# Nanobody interface on a bacterial S-adenosylmethionine decarboxylase

The target was S-adenosylmethionine decarboxylase from a member of the Bacteroidota, an enzyme that supplies a building block for polyamine synthesis. The sequence used may be a single domain of it. The binder was a nanobody, a single antibody domain that usually grips its target through three loops, CDR1, CDR2 and CDR3. Both the structures and the outcomes on this page were computed; nobody measured binding. Residues are numbered sequentially along each chain, not by an antibody scheme.

Target sequence: MHDYNPGLHIVSTFKYTITDQLDAQHCRLHFDKIISATGLHKVGEVYHEFDTGGFTAVICLTESHISIHTWPEHGLATFDVFLSNFNENNSEKAREIYNSTLVFFDATETNKQEIMR

Starting nanobody: QVQLQESGGGLVQPGGSLRLSCSASGSISGFFLVGWYRQALGKQRELVANINKHGRKFYIDSVKGRFTISRDNAKNMVYLQMNSLKPEDTAVYFCNALSFGSGNKDRARLYWGQGTQVTVSS

Here is the predicted structure of the unmutated complex.
């Protein structure tokens, strides 16, 4: 029987300036690519585009989730990545997904926390 | 339609260097995000490095300080300079690009090259 090992949950708010060039389709292509490249398995997802601009997304993985909410009128997004460490150490993958997404958005963090849970 | 072609792979001794190139063909307005991925025999494809249209870069830890990604937007070229190569760098290296296509309203598209073999033997 495995003891439960807390997973890494990275939560942040970031600013980005490419608000008119980046939509839910771009984000879906990015997340699908990085999820596959880290060996993770997607089990479901929701992407919703708002009439006023921006989008929200939650991607369910076998081990956890990724979520993002964008506010293009403020150049702002709230972002989180949580990967379970139950079967193997996935903390490096969580940081890879997180940091590569900041490059994707050309983002500047304004707030970030790492939580073990 | 964009097609990506890698070049510059080969056989090299540990500690050596190689420079990979990725060229795009066809009509594109520019690369939004480009990167290099690699796949060793029997392993899943993994990210190596990304560079966005503004030059901001990401590297996985195992290559930081040894590899440098760069792009030449005028030529639609992406490069990966690989220094201090190690046997664990042996893999097929793939260029990847996320593009707007032509014009403002073109749908985003994800492109992969065919790959170039890098072999570091000791």
């Amino acid at each position: 029987m495995h003891d439960y090992n807390p997973g890494l949950h990275i939560v942040s708010t970031f600013k980005y300036t490419i608000t008119d060039q980046l939509d839910a389709q771009h984000c879906r292509l990015h997340f699908d690519k990085i999820i596959s490249a880290t060996g993770l398995h997607k089990v479901g997802e929701v992407y919703h585009e708002f009439d006023t601009g921006g989008f929200t997304a939650v991607i369910c993985l076998t081990e956890s989730h990724i979520s993002i909410h964008t506010w293009p009128e403020h150049g702002l997004a709230t972002f989180d990545v949580f990967l379970s460490n139950f079967n193997e150490n996935n903390s490096e993958k969580a940081r890879e997904i997180y940091n590569s997404t900041l490059v994707f958005f050309d983002a500047t963090e304004t707030n970030k926390q790492e939580i073990m849970r | 339609q964009v097609q990506l072609q890698e070049s510059g792979g080969g056989l090299v001794q540990p500690g050596g260097s190689l420079r990979l190139s990725c060229s795009a063909s066809g009509s594109i307005s520019g690369f939004f995000l480009v990167g290099w991925y690699r796949q060793a025999l029997g392993k899943q494809r993994e990210l190596v490095a990304n560079i966005n249209k503004h030059g901001r870069k990401f590297y996985i830890d195992s290559v930081k300080g040894r590899f440098t990604i760069s792009r030449d937007n005028a030529k639609n070229m992406v490069y990966l300079q690989m220094n201090s190569l190690k046997p664990e760098d042996t893999a097929v290296y793939f260029c990847n690009a996320l593009s707007f296509g032509s014009g403002n309203k073109d749908r985003a598209r994800l492109y992969w090259g065919q790959g170039t073999q890098v072999t570091v033997s000791s």

## The site on the target

The site combined two helical stretches, one running from Gln25 to Thr38 and the other from Glu92 to Phe105, with loop residues around Thr17 to Leu22 and at Asp106 and Ala107. Its character was mixed. Ile18, Leu22, Leu29 and Phe104 offered greasy surface, Lys33 carried a positive charge, and Asp20, Glu92, Glu96 and Asp106 carried negative ones.

In the starting model, the binder's CDR1 lay against the greasy patch, CDR2 ran along the second helix to Asp106, and CDR3 covered the first helix. Each variant below was built on the working design, meaning the best one so far, and compared with it.

## CDR2 along Glu96 to Asp106

The first variant carried two CDR2 replacements, N52D and H54S. It scored far below the working design, which was kept. Asn52 had hydrogen bonded to the target's Val103 backbone and to Asp106, while His54 rested against Asp106. The model gave no dependable placement for the new side chains. A likely factor is that aspartate put a negative charge beside the target's own Asp106, though the pair was not tested separately.

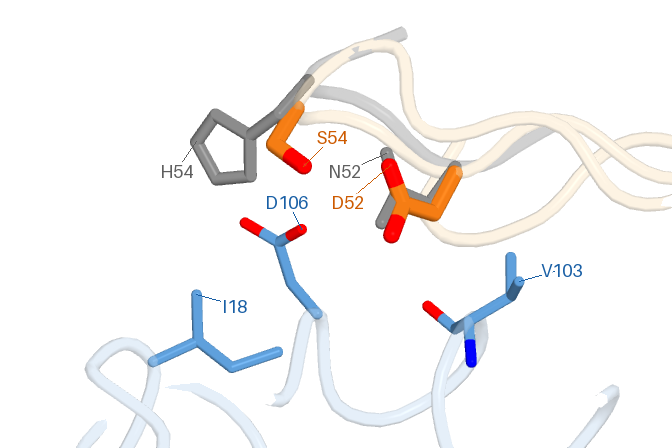
N52D and H54S laid onto the earlier pose, near the target's Ile18, Val103 and Asp106; the old side chains are gray, the new ones orange and the target's residues blue. In every panel, a dashed line is a polar contact in that particular model; the text goes by what most predictions agree on, which may be fewer bonds.

The next variant combined L33N in CDR1, F58G in CDR2 and F100Y in CDR3. It was predicted to destabilize the complex severely, so the working design did not change. Leu33 had sat against the target's Phe104, and Phe58 had covered Glu96, Asn99 and Ser100; Phe100 had only brushed Gln21. No trustworthy pose came back. Glycine has no side chain to cover the helix and asparagine is polar where leucine was greasy, so either could have contributed.

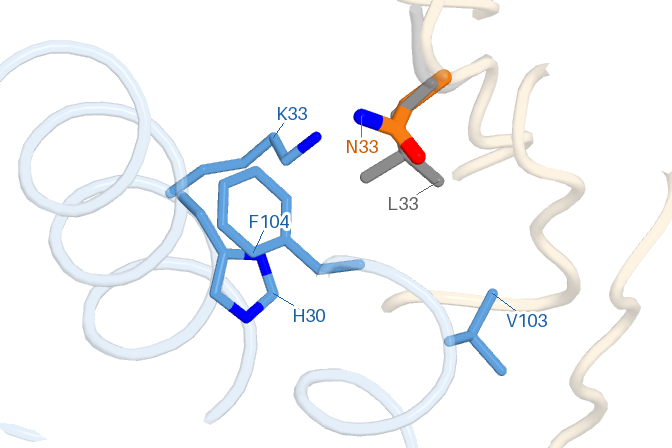
L33N laid onto the earlier pose, with the target's His30, Lys33, Val103 and Phe104.

N52L was then tried alone. Predicted affinity was much lower, and Asn52 stayed in the working design. Leucine is close to asparagine in size but cannot hydrogen bond through its side chain. The links to the Val103 backbone and Asp106 therefore had no replacement, which probably explains much of the loss, although the new pose was too uncertain to inspect.

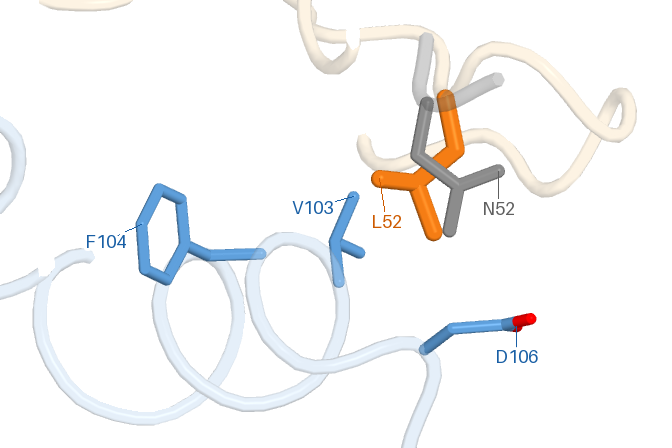
N52L beside the target's Val103, Phe104 and Asp106.

Another CDR2 pair followed, N52S with F58M. This too was predicted to bind far more weakly and was not carried forward. Serine is polar but shorter than asparagine, and methionine is greasy but not aromatic. Either change might have weakened the hold on the second helix. The variant could not say which mattered more, and its modelled contacts were not reliable.

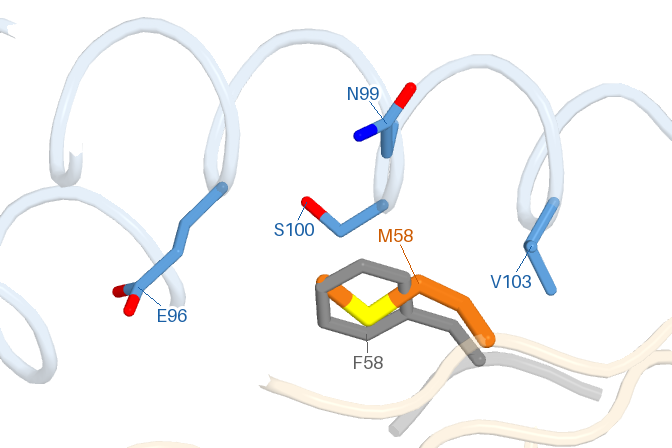
F58M beside the target's Glu96, Asn99, Ser100 and Val103.

F58Y, made alone, was predicted to be harmless: it scored level with the working design, which stayed as it was. Tyr58 lay against the same three target residues as Phe58 had, namely Glu96, Asn99 and Ser100. The aromatic ring was kept, and the added hydroxyl made no new contact that the model showed. That fits the unchanged result.

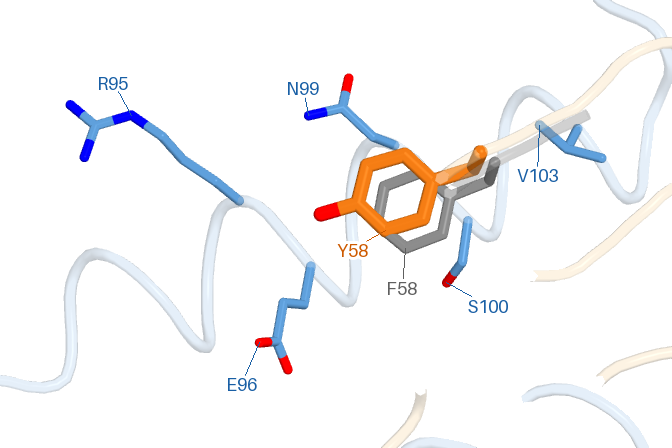
F58Y beside the target's Arg95, Glu96, Asn99, Ser100 and Val103.

## CDR3 over Gln25 to Lys33

Attention moved to CDR3 with N96W and L98W together. The variant scored far below the working design and was dropped. Asn96 had hydrogen bonded to the target's Lys33, and Leu98 had filled space against Leu29 and Phe104. Two tryptophans brought a great deal of bulk and removed the asparagine's amide. Crowding is a reasonable suspicion, but no firm pose was available to confirm it.

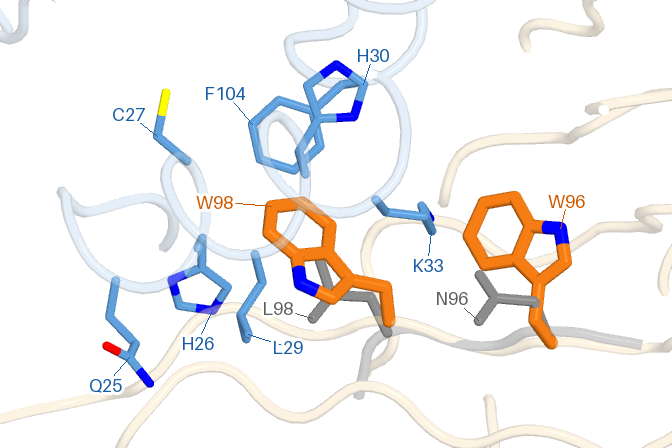
N96W and L98W laid onto the earlier pose, with the target's Gln25, His26, Cys27, Leu29, His30, Lys33 and Phe104.

A108L enlarged a small CDR3 residue that touched the target's His26. The variant was predicted to bind more weakly, a clear drop but not a collapse, and Ala108 was retained. Leu108 still met His26, yet Phe58, over in CDR2, lost its contact with Ser100. The larger side chain may have nudged the binder slightly out of place.

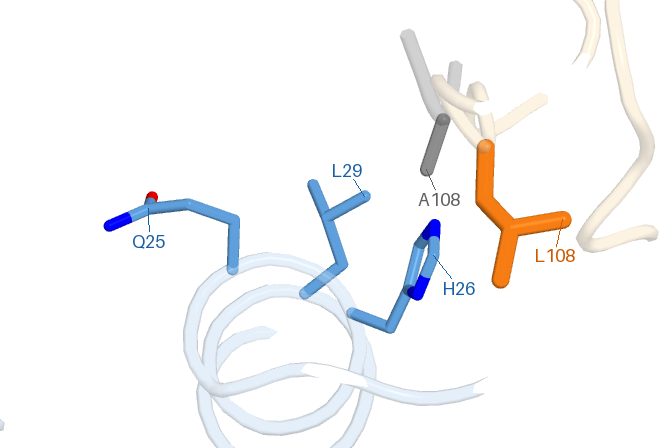
A108L beside the target's Gln25, His26 and Leu29.

S99R was another single replacement in CDR3. It was predicted to be very harmful, and the working design kept its serine. Ser99 had no steady contact with the target at this stage, and the arginine could not be placed with confidence. The contacts therefore do not explain the size of the loss.

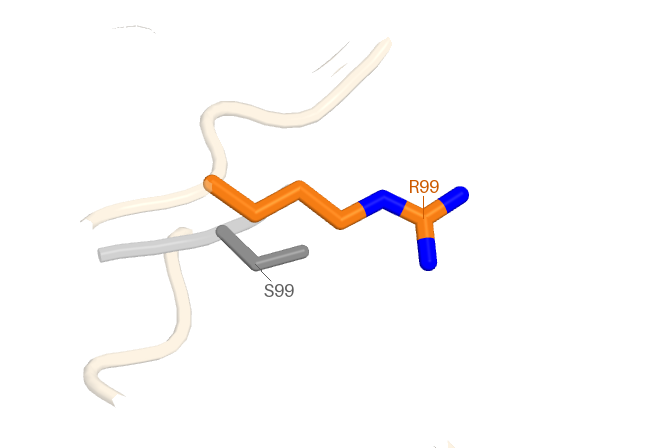
S99R in CDR3, with no target residue close enough to be drawn.

L98I and A108L were then combined. Predicted affinity fell sharply, and neither replacement was adopted. A108L alone had caused a smaller drop, so L98I probably added to the damage, by itself or through the pairing. Isoleucine is as greasy as leucine but branches differently, and it may have fitted less well against the target's Leu29 and Phe104. The model offered no settled pose to check this.

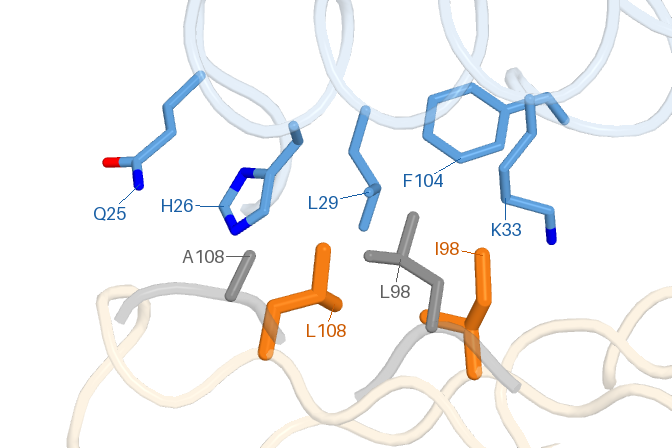
L98I and A108L beside the target's Gln25, His26, Leu29, Lys33 and Phe104.

## CDR1 and the patch around Phe104

L33W placed a much larger ring where CDR1 met the target's Phe104. The variant was predicted to destabilize the complex badly, and Leu33 stayed. Tryptophan is greasy and aromatic, so lack of greasy character cannot be the problem; excess size is the likelier one. The computed pose was too unsure to show where the ring would have gone.

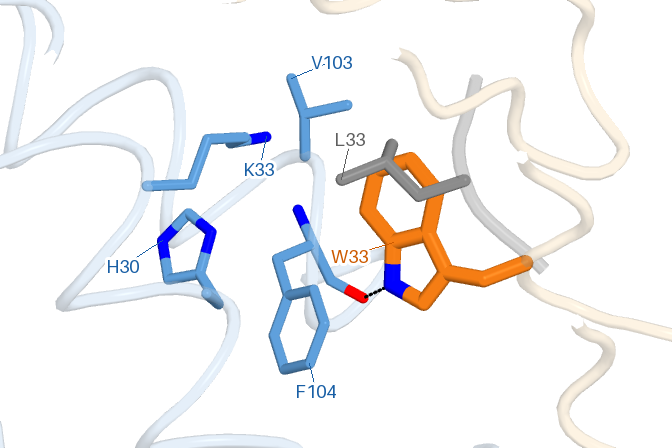
L33W beside the target's His30, Lys33, Val103 and Phe104.

The next variant joined F58Y in CDR2 to N96W and F100H in CDR3. It scored far below the working design, which remained in place. F58Y had been harmless alone, so suspicion falls on the other two or on the combination. N96W gave up the asparagine that had hydrogen bonded to the target's Lys33, whereas Phe100 had made only a loose approach to Gln21. No reliable contacts were returned for the new side chains.

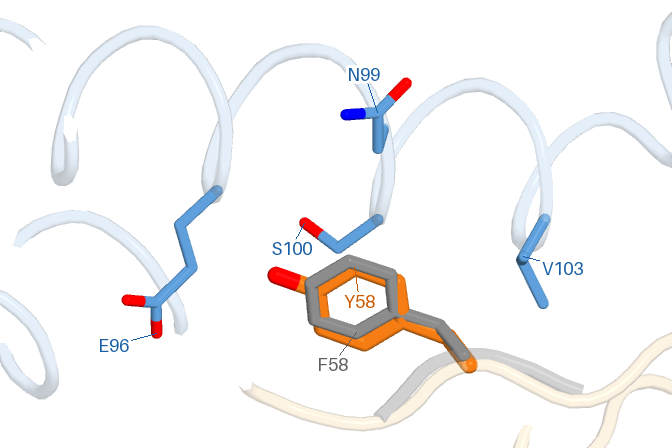
F58Y laid onto the earlier pose, with the target's Glu96, Asn99, Ser100 and Val103.

F32Y in CDR1 was paired with F100N in CDR3. This variant was predicted to bind more tightly, a clear gain, and became the working design. Tyr32 kept the old contacts with Ile18, Leu22 and Phe104, and its side chain also hydrogen bonded to the Phe104 backbone. Phenylalanine has no polar group to do that, so the extra bond is a plausible source of the gain. Asn100 came only loosely near His26, and its share remains unknown.

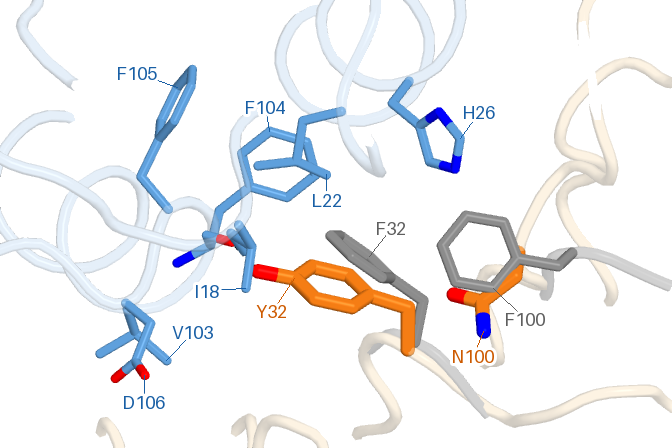
F32Y and F100N with the target's Ile18, Leu22, His26, Val103, Phe104, Phe105 and Asp106.

Y32Q and L98F were tried next, on that new background. The pair was predicted to bind more weakly, and Tyr32 and Leu98 were kept. The binder also settled differently on the target: Gln32 now lay by Asp51 and Gly53, and Phe98 by Ile18, Gly53 and Pro72. Glutamine lacks the aromatic ring that had covered the greasy patch, which may have loosened the original arrangement, but L98F could have shifted it as well.

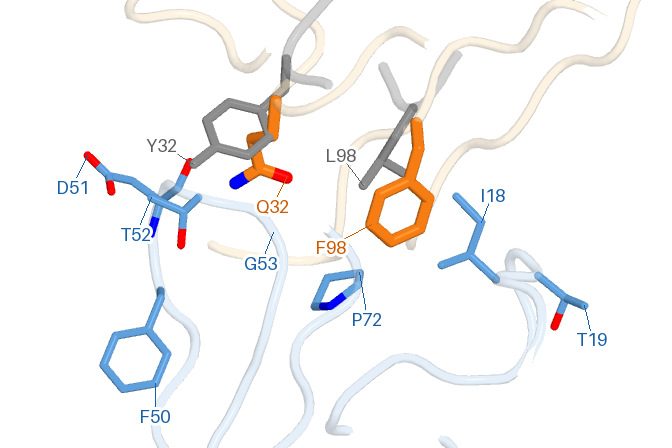
Y32Q and L98F in the new pose, with the old binder laid on and the target's Ile18, Thr19, Phe50, Asp51, Thr52, Gly53 and Pro72.

## Polar contacts across CDR2 and CDR3

Three polar positions changed together: N52H in CDR2, with N96Q and S99T in CDR3. The variant was predicted to be very harmful and was set aside. In the working design, Asn52 bonded to the Val103 backbone and Asp106, Asn96 bonded to Lys33, and the backbone of Ser99 bonded to His26. All three new side chains are larger than the ones they replaced, so a poorer fit is possible. With no dependable pose, the loss cannot be divided among them.

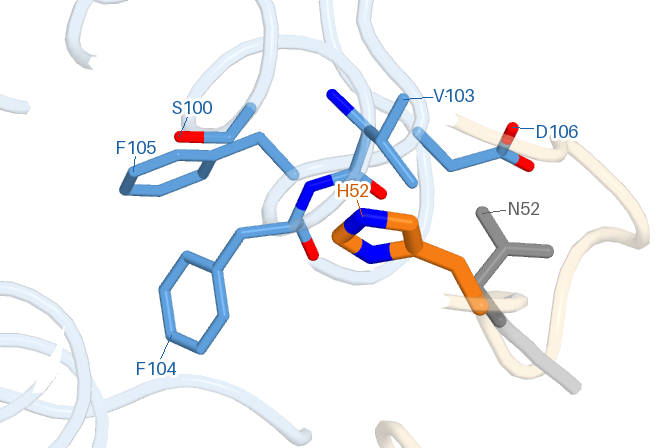
N52H laid onto the earlier pose, with the target's Ser100, Val103, Phe104, Phe105 and Asp106.

S102R changed a CDR3 residue that had made no steady contact with the target. Predicted affinity was clearly higher, and the variant became the working design. Arg102 lay against Asp20 and Gln21, and its side chain hydrogen bonded to the Asp20 backbone. A positive charge near the acidic Asp20 probably helped. His54 in CDR2 also gained contact with Ile18.

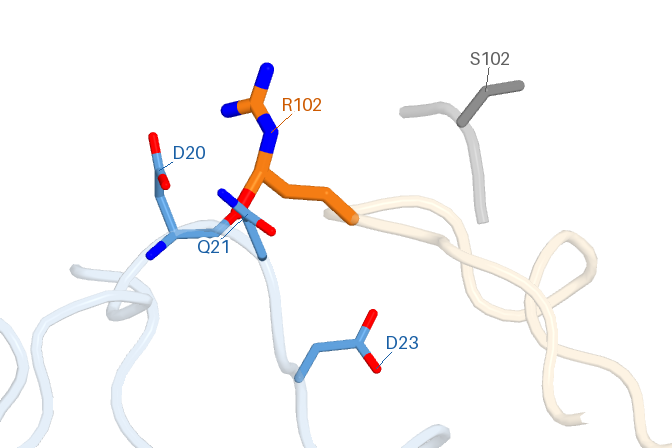
S102R in the new pose, with the old binder laid on and the target's Asp20, Gln21 and Asp23.

## CDR2 revisited, with the far end of CDR3

F58L tested a greasy side chain without a ring. It scored far below the working design, which kept Phe58. By now that phenylalanine covered Val103 as well as Glu96, Asn99 and Ser100. Leucine is smaller and not aromatic, so it probably covered this surface less well, though the variant's own contacts could not be trusted.

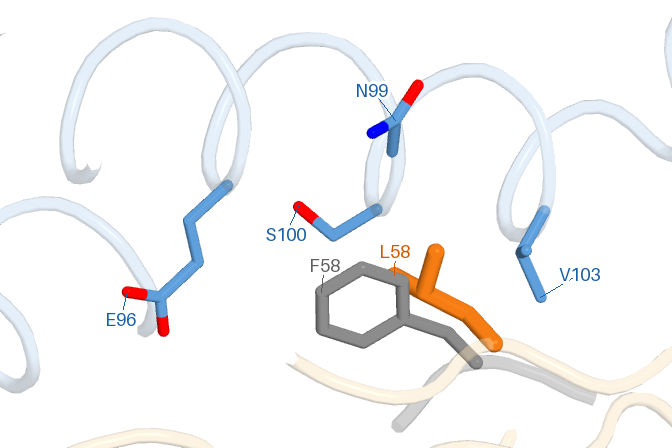
F58L beside the target's Glu96, Asn99, Ser100 and Val103.

H54R and F58Y in CDR2 were combined with R107A in CDR3. The variant was predicted to stabilize the complex, a clear improvement, and was carried forward. Tyr58 repeated every contact of Phe58. Arg54 came only loosely near Ile18 and Asp106, and Ala107, replacing an arginine with no steady contact, just reached Gln25. An arginine close to Asp106 is favorable in charge, but the contacts do not settle which replacement produced the gain.

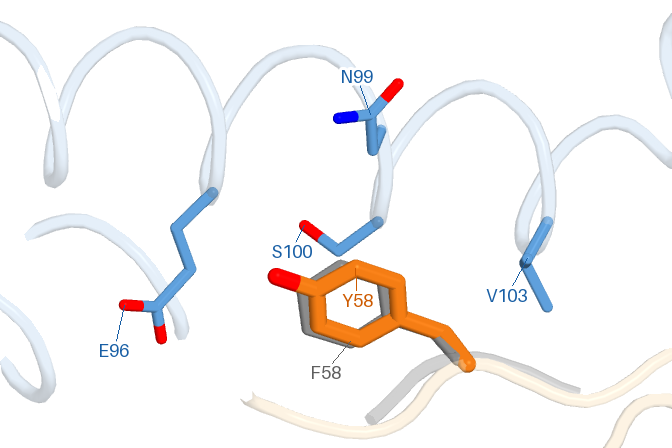
F58Y beside the target's Glu96, Asn99, Ser100 and Val103.

R56K in CDR2 was paired with L110D in CDR3. Together they were predicted to bind more tightly, again by a clear margin, and the pair entered the working design. Lys56 kept its side-chain bond to the Ala107 backbone but lost the salt bridge Arg56 had made with Asp106. Asp110 gained a salt bridge with the target's Lys33 and touched Leu29. Asn52 also came to rest against Asp106. Opposite charges at Asp110 and Lys33 are the most visible candidate for the gain, though the pair was never separated.

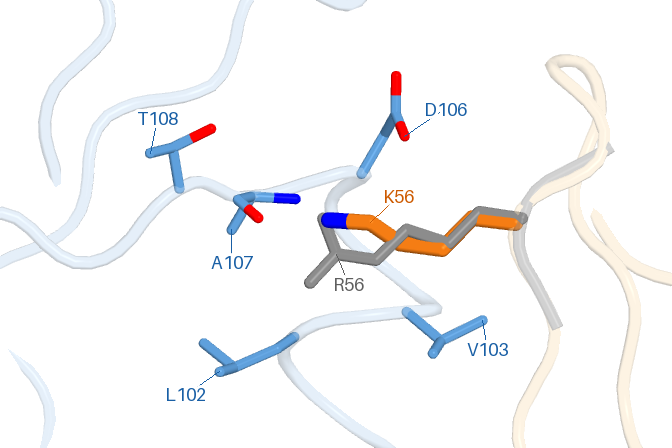
R56K beside the target's Leu102, Val103, Asp106, Ala107 and Thr108.

This last variant was the overall best, and it scored far above the starting nanobody. It differed from the start by F32Y, H54R, R56K, F58Y, F100N, S102R, R107A and L110D. In its final model, Arg54 formed a salt bridge with the target's Asp106, and Lys53 formed one with Asp20.

Final nanobody: QVQLQESGGGLVQPGGSLRLSCSASGSISGFYLVGWYRQALGKQRELVANINKRGKKYYIDSVKGRFTISRDNAKNMVYLQMNSLKPEDTAVYFCNALSNGRGNKDAARDYWGQGTQVTVSS

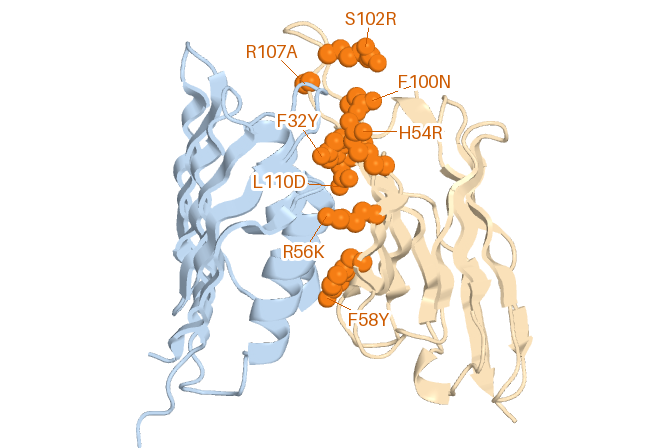
The whole final complex, with the target in pale blue, the binder in pale orange and the side chains that differ from the start as orange spheres.

## What this target wants from a binder

The predictions favor an asparagine at binder position 52, reaching the Val103 backbone and Asp106. Leucine failed there alone, and aspartate, serine and histidine failed in combinations. Position 58 needs an aromatic ring over Glu96, Asn99 and Ser100: tyrosine matched phenylalanine, leucine alone did badly, and methionine and glycine appeared only in losing groups.

Around Phe104, the predictions favor tyrosine at position 32 and leucine at 33. Tryptophan at 33 was clearly too much of a change, while the case for Tyr32 rests on paired replacements. In CDR3, Leu98 and Asn96 are best left alone, although no replacement at either was tested by itself. Ala108 should stay small, and arginine at 99 should be avoided even though the contacts do not say why.

Charge is the other theme. Arginine at position 102, near Asp20, was favored on its own. Aspartate at 110 facing Lys33, and arginine at 54 facing Asp106, look sensible but came with other changes. The pattern to prefer is a positive side chain near the target's acids and a negative one near Lys33. By the same logic, the binder's Asp61, close to the target's Glu92, is a possible weak point that no variant examined.